The target is a VRR-NUC domain-containing protein from Roseobacteraceae.

Target sequence: MAQRPRRKKNNPEADAQRVIVRDLNRLIIPPYVLHHSPNEAGKASKVAQSILKGMGLHPGFSDLVVFGPERRAAFLEVKAGKNQATPEQIAFGRDVWSFGWVWGVVRNTEDAVALLQRADIPLRIKGGL

Starting minibinder sequence: MKKAYKLFKELGEEKLKIIEENKLSEEQLEALNNAHSIIGLAVFILSLGNPKGSLEIMKEVAKQFEKKEKEFGDVFKKFEKIAKKIIKEMEKYL

Predicted structure:
Amino acid sequence: MAQRPRRKKNNPEADAQRVIVRDLNRLIIPPYVLHHSPNEAGKASKVAQSILKGMGLHPGFSDLVVFGPERRAAFLEVKAGKNQATPEQIAFGRDVWSFGWVWGVVRNTEDAVALLQRADIPLRIKGGL
Amino acid sequence: MKKAYKLFKELGEEKLKIIEENKLSEEQLEALNNAHSIIGLAVFILSLGNPKGSLEIMKEVAKQFEKKEKEFGDVFKKFEKIAKKIIKEMEKYL
């Protein structure tokens, strides 16, 4: 079986997240925006996460967040296969719920779209990509 | 908040114009998309009643974007100008 060496770049959750980010960037309508929390990228992202933590969000901050006007926000926890949210991630989800926001596990774009629709976040479902 | 979101919408429109009118490298595109999303988070935090936090985020974005503007010429200049307008709008909430 001829396969290129993919171990150092092969991560099913990262692959799922990449597809979801690609598709959501085509579906989300400004001024709503997709934010993903890159690993240790940019000081501004770390400052933003620290501020949210200080406002009462747990350290289990989701991989992806969509937010915008009317204080609408949806927090997407990306999982591959049968992997489940950790207890820390579930605790974060409960805090998100207590703020009136939406949190959920997503494994593909369809899951992400369904979650965003529950948060009343407008999307380009018809023909928009 | 209405004006802050109007400015953020203009920022997103400028991002799309930059992408459409230029052949950005992967690094330029990533930097632009990251700046746009983090500014959006700062505006969202403003809407939650934390203008000091919003401005702290914006100061870090501005530093990074000025560095990128110098490296990439004038491509991001108008985007940064709109971001500076957002900062001024946020300062009204202090």
């Amino acid at each position: 079986m001829a396969q290129r060496p993919r171990r150092k770049k092969n991560n099913p959750e990262a692959d799922a997240q990449r597809v979801i980010v690609r598709d959501l960037n085509r579906l989300i309508i400004p001024p709503y925006v997709l934010h993903h929390s890159p690993n240790e990228a940019g000081k501004a992202s770390k400052v933003a996460q620290s501020i949210l933590k200080g406002m009462g969000l747990h350290p289990g901050f989701s991989d992806l967040v969509v937010f915008g006007p009317e204080r609408r926000a949806a927090f997407l926890e990306v999982k591959a296969g049968k992997n489940q949210a950790t207890p820390e991630q579930i605790a974060f989800g409960r805090d998100v719920w207590s703020f009136g926001w939406v949190w959920g596990v997503v494994r593909n774009t369809e899951d992400a779209v369904a979650l965003l629709q529950r948060a009343d976040i407008p999307l380009r479902i018809k023909g928009g990509l | 908040m209405k004006k802050a979101y109007k400015l953020f919408k203009e920022l997103g429109e400028e991002k799309l114009k930059i992408i459409e009118e230029n052949k950005l490298s992967e690094e330029q595109l990533e930097a632009l998309n990251n700046a746009h999303s983090i500014i959006g988070l700062a505006v969202f935090i403003l809407s939650l009643g934390n203008p000091k936090g919003s401005l702290e985020i914006m100061k870090e974005v501005a530093k990074q974007f000025e560095k990128k503007e110098k490296e990439f010429g004038d491509v991001f200049k108008k985007f940064e100008k709109i971001a500076k307008k957002i900062i001024k709008e946020m300062e009204k909430y202090l």

All structures and effects on binding described here are computed predictions, not laboratory measurements.

The starting design serves as the template, the best design so far, on which each variant is built. The first variant carries L48I in the binder's second helix, where leucine rests against the target's M55, R71 and W101. The modelled interaction gets weaker, and the template keeps L48. Isoleucine reaches the same target residues, so the contacts alone do not explain the loss. It branches closer to the backbone than leucine, which may make it a poorer fit in this helical position.

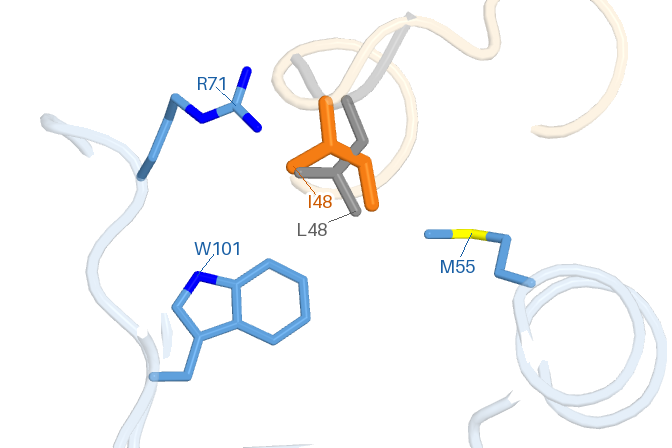
L48I beside the target's M55, R71 and W101, with the old side chain in gray, the new one in orange and target residues in blue. These views use one predicted model apiece and draw its polar contacts as dashes; the discussion ignores those that don't recur across predictions.

F8D+G40A alters the first and second helices. The binder's F8 lies against the target's P31 and V33, while G40 only grazes V33 and F67. The pair is predicted to be strongly deleterious and is discarded. A40 now packs against target V33, and binder N50 meets target M55, but D8 makes only glancing contact with P31. Replacing an aromatic ring with a short, charged group beside a nonpolar patch is a plausible cause, although the added methyl group at position 40 could also contribute.

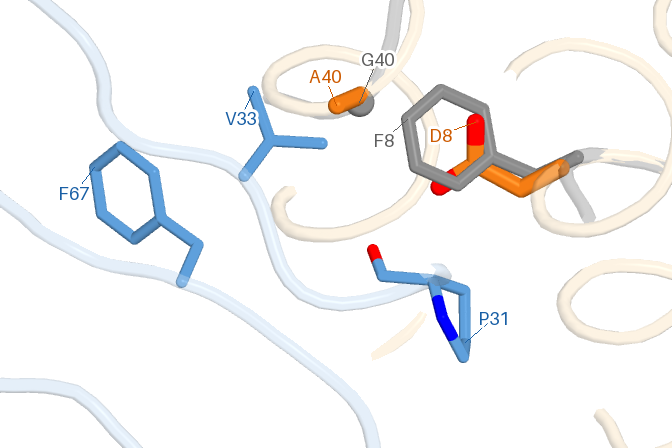
F8D+G40A with the target's P31, V33 and F67.

In S37A+F44R, both mutations fall in the second helix. S37 touches the target's H35, and F44 sits among the target's F67, R71, A73 and W101. By the model, this variant is much less likely to bind, and the template stands. No reliable binding arrangement emerges, so new contacts cannot be assigned. Arginine would bring a positive charge into a largely hydrophobic site next to target R71, and alanine removes a hydroxyl group near H35. Either change could matter.

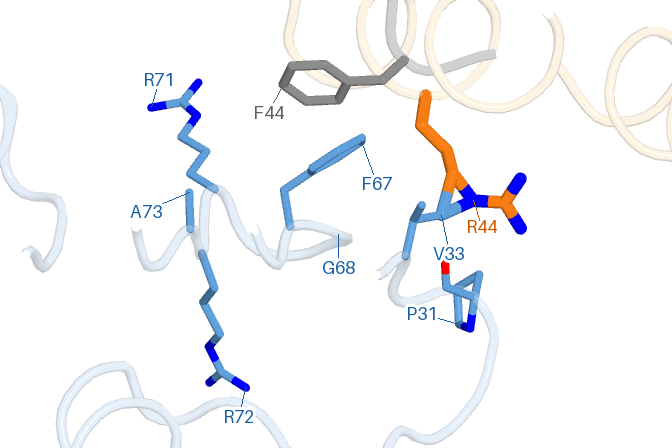
F44R with target residues including F67, R71 and A73.

G53L+E60F places two large hydrophobic residues in the third helix. In the template, G53 just brushes the target's I51, and E60 lies against the target's K43 and A44. The combination is expected to reduce affinity sharply and is not kept. L53 packs against target I51, and F60 against A44 and V47. Nearby contacts also shift: binder L41 replaces I45 against target L52, and binder E56 leaves target V47. The extra bulk may disturb the way the helices meet, but this variant cannot show which mutation is responsible.

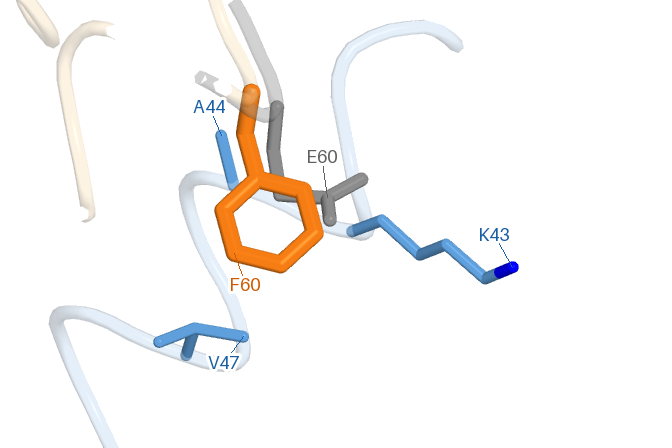
E60F with the target's K43, A44 and V47.

S47D changes a second-helix residue whose backbone forms a hydrogen bond with the target's R71. The modelled interaction gets stronger, and the variant becomes the template. D47 preserves the backbone bond and adds a salt bridge to R71, while binder F44 extends its contacts to target G68 and R72. A carboxylate complements the positive charge of arginine, which probably accounts for the gain, perhaps helped by better seating of F44.

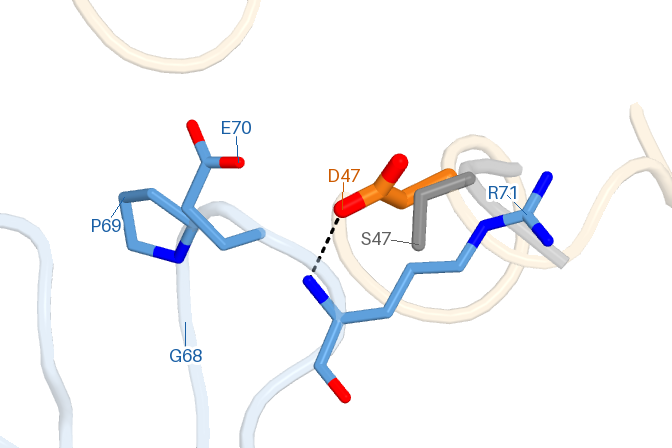
S47D with the target's G68, P69, E70 and R71.

I45V shortens a second-helix side chain that, in the new template, contacts the target's helical residues A48 and I51. The mutation is predicted to be highly deleterious, so I45 stays. The model finds no dependable placement for the variant. Valine is still hydrophobic and lacks only one carbon, which suggests that this site needs the reach of isoleucine as well as its nonpolar character.

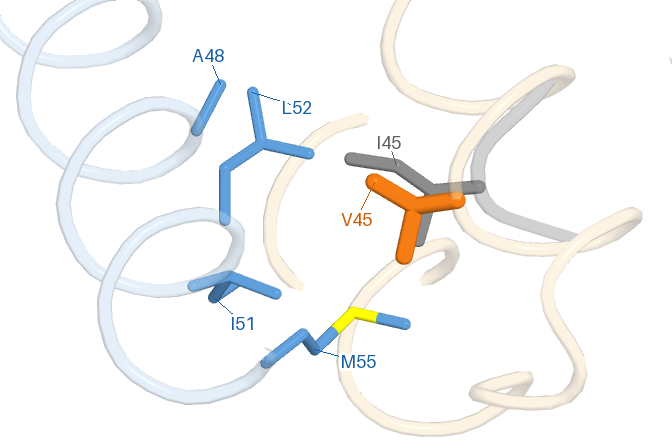
I45V with the target's A48, I51, L52 and M55.

S37N+L48I combines a larger polar residue at position 37 with isoleucine at position 48. In this template, S37 is hydrogen-bonded to the target's H35, and L48 touches the target's M55, R71 and W101. The modelled interaction gets much weaker, and neither mutation is carried forward. N37 lies against target V33 without the bond to H35, I48 loses R71, and binder F44 loses target R72. L48I was already unfavorable alone in the earlier template, and the missing hydrogen bond may add to that cost.

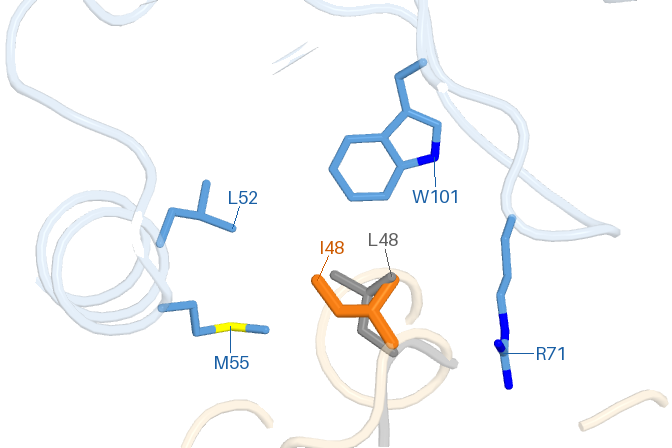
L48I with the target's L52, M55, R71 and W101.

F44R+I57V changes the second and third helices. F44 now contacts the target's F67, G68, R71, R72, A73 and W101, and I57 rests on the target's V47, A48 and I51. A large drop in affinity is expected, leaving the template unchanged. Again the model cannot place the binder with confidence. Both variants containing F44R behave this way, which points toward a need for the phenyl ring, although each carries a second mutation.

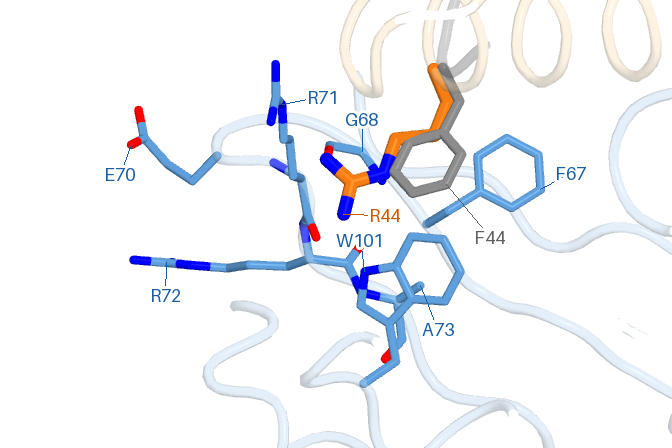
F44R with target residues including F67, R71 and W101, with the variant superimposed on the earlier design's pose.

I45E introduces a charge where isoleucine meets the target's A48 and I51. The model makes this variant far less likely to bind, and it is set aside. It yields no trustworthy bound structure. Glutamate would probably have to shed water against a nonpolar surface with no compensating charge. Together with I45V, this suggests that position 45 needs both sufficient size and hydrophobicity.

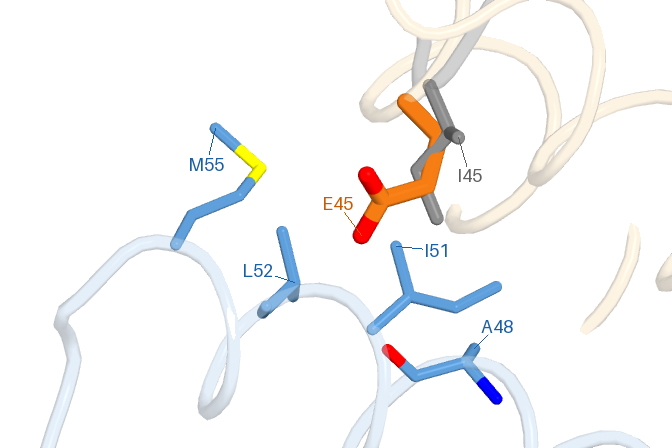
I45E with the target's A48, I51, L52 and M55, with the variant overlaid on the earlier design's pose.

Y5K replaces a first-helix tyrosine that packs against the target's P31, G68 and P69 and forms a hydrogen bond with the G68 backbone. It is expected to reduce affinity, and the template retains Y5. Lysine only skims target P31, P69 and E70. Binder E13 and L16 gain contact with target P30, but F44 loses target G68 and R72, and the D47 salt bridge disappears. A flexible, charged chain seems a poor substitute for a flat ring against these proline and glycine residues.

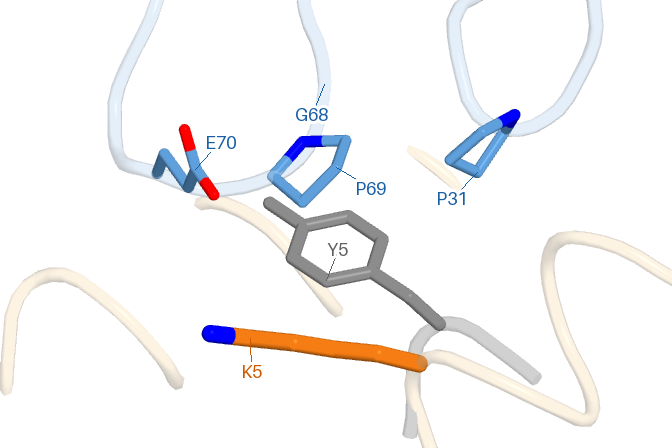
Y5K with the target's P31, G68, P69 and E70.

I38F+E60F adds aromatic rings to the second and third helices. I38 touches the target's A44 and S45, and E60 touches the target's K43 and A44. The pair is predicted to be beneficial, and both mutations enter the template. F38 spans target H35 and A44, while F60 rests on A44. Binder E13 and L16 reach target P30, although Y5 loses target P31 and its hydrogen bond to G68. Broader nonpolar coverage around A44 may explain the gain, but neither mutation can be credited alone. E60F is evidently acceptable here, which casts suspicion on G53L in the earlier pairing.

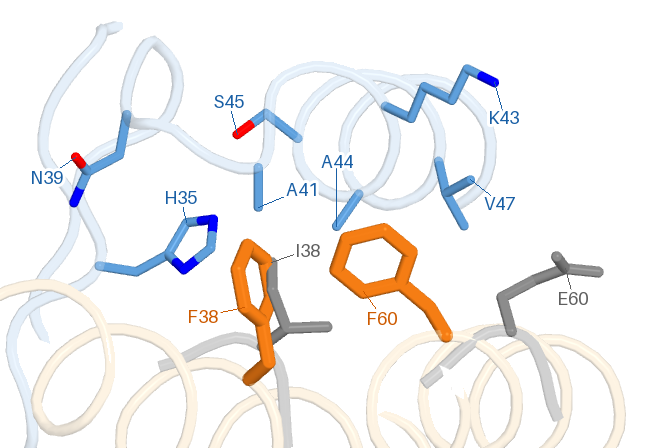
I38F+E60F with target residues including H35, K43, A44, S45 and V47.

Y5W+N33R enlarges one residue in each of the first two helices. Y5 now lies against the target's G68 and P69, and N33 scarcely reaches the target's N25. By the model, the variant is more likely to bind, and it becomes the template. W5 keeps the same partners as tyrosine, and R33 packs against N25. The wider ring, the longer reach of arginine, or both may be responsible. Binder F44 loses target R72, and D47 loses its salt bridge to R71, so that charge pair is not essential to a favorable prediction.

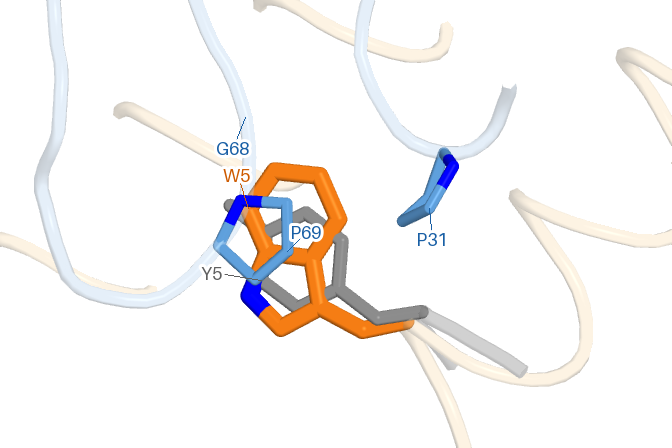
Y5W with the target's P31, G68 and P69.

F38W+F44G enlarges one second-helix ring and removes another. F38 contacts the target's H35, A44 and S45, and F44 contacts the target's F67, R71, A73 and W101. Predicted affinity falls steeply, so both phenylalanines stay. W38 packs against target H35, A44 and A48, and binder I45 and N50 reach target M55, but G44 has no lasting contact with the target. Glycine probably leaves a cavity and may also destabilize the helix. This fits the F44R variants, though a cost from W38 cannot be excluded.

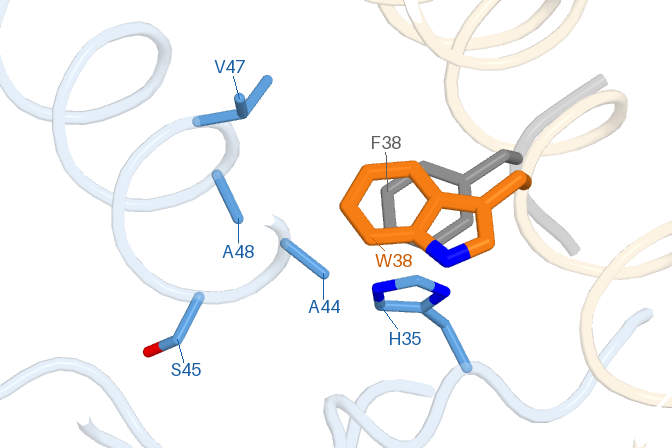
F38W with the target's H35, A44, S45, V47 and A48.

F8Q+L41I changes F8, which covers the target's P31 and V33, and second-helix L41, which touches the target's A48 and F67. The modelled interaction gets weaker, and the template is retained. Q8 keeps P31 but loses V33. I41 keeps both of leucine's partners and adds target H35, while binder S37 loses its packing against H35. As with F8D, a polar residue at position 8 leaves V33 less well covered, a possible cause that cannot be separated from the altered branching at position 41.

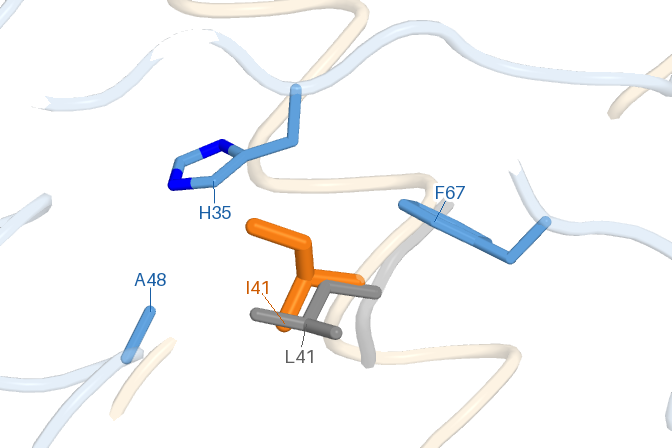
L41I with the target's H35, A48 and F67.

L41F+F60L exchanges leucine and phenylalanine at two sites. L41 lies against the target's A48 and F67, and F60 in this template rests on the target's V47. The exchange is predicted to be roughly neutral and is not adopted. F41 adds target L52, L60 touches both A44 and V47, and binder F44 loses target A73. Both positions may accept more than one hydrophobic shape, although opposing effects could also be cancelling.

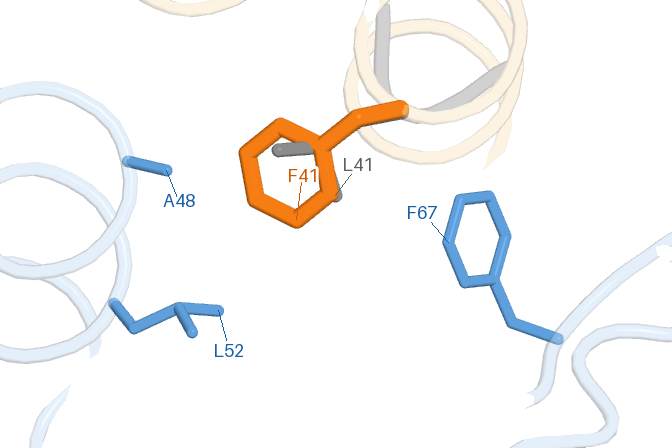
L41F with the target's A48, L52 and F67.

F38Q puts a polar amide in place of the ring that contacts the target's H35, A44 and S45. Expected affinity is about unchanged, and the template keeps F38. Q38 touches only A44, while binder I57 shifts from target I51 to A44, V47 and A48. That adjustment may make up for the lost packing. An aromatic residue therefore appears dispensable at position 38, despite the earlier gain from I38F+E60F.

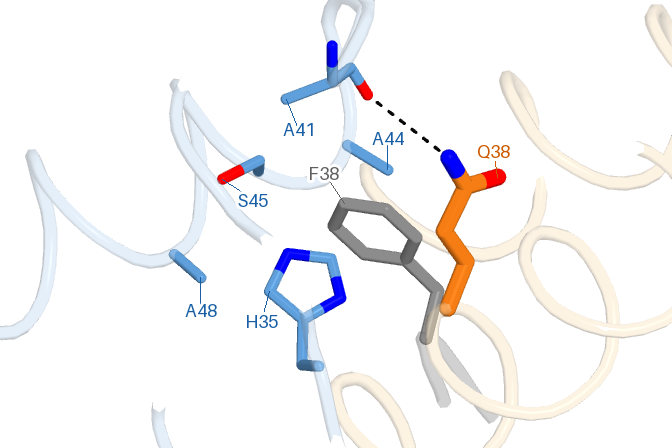
F38Q with the target's H35, A41, A44, S45 and A48.

The best design overall carries Y5W+N33R+I38F+S47D+E60F. By the model, it is far more likely to bind than the starting design, and its interface is predicted with confidence.

Final sequence: MKKAWKLFKELGEEKLKIIEENKLSEEQLEALRNAHSFIGLAVFILDLGNPKGSLEIMKFVAKQFEKKEKEFGDVFKKFEKIAKKIIKEMEKYL

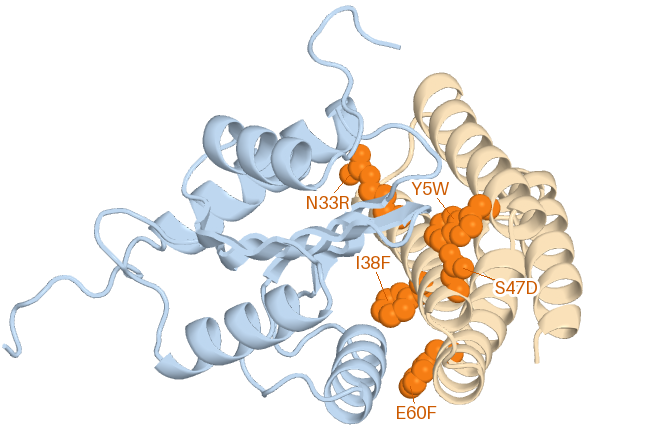
The whole final complex, with the target in pale blue, the binder in pale orange and side chains that differ from the start as orange spheres.

For this target, the predictions favor a hydrophobic core presented by the binder's second helix. F44 fills the site formed by target F67, R71, A73 and W101, L48 sits beside it, and I45 reaches target I51. The clearest preferences are for isoleucine over valine or glutamate at position 45, and leucine over isoleucine at 48. Paired mutations argue against arginine or glycine at 44. Positions 41 and 60 appear to accept either leucine or phenylalanine, at least when exchanged together, and position 38 tolerates glutamine.

Around this core, the predictions favor an aromatic ring over lysine at position 5, against target G68 and P69, and aspartate at 47 near target R71, although the salt bridge does not persist. Less certainly, they favor phenylalanine at 8 over target P31 and V33, serine at 37 to hydrogen-bond with target H35, and arginine at 33 to reach target N25. The main changes to avoid are shortening the core side chains and placing charges against the target's nonpolar patches, with caution also about adding bulk at the binder's G40 and G53.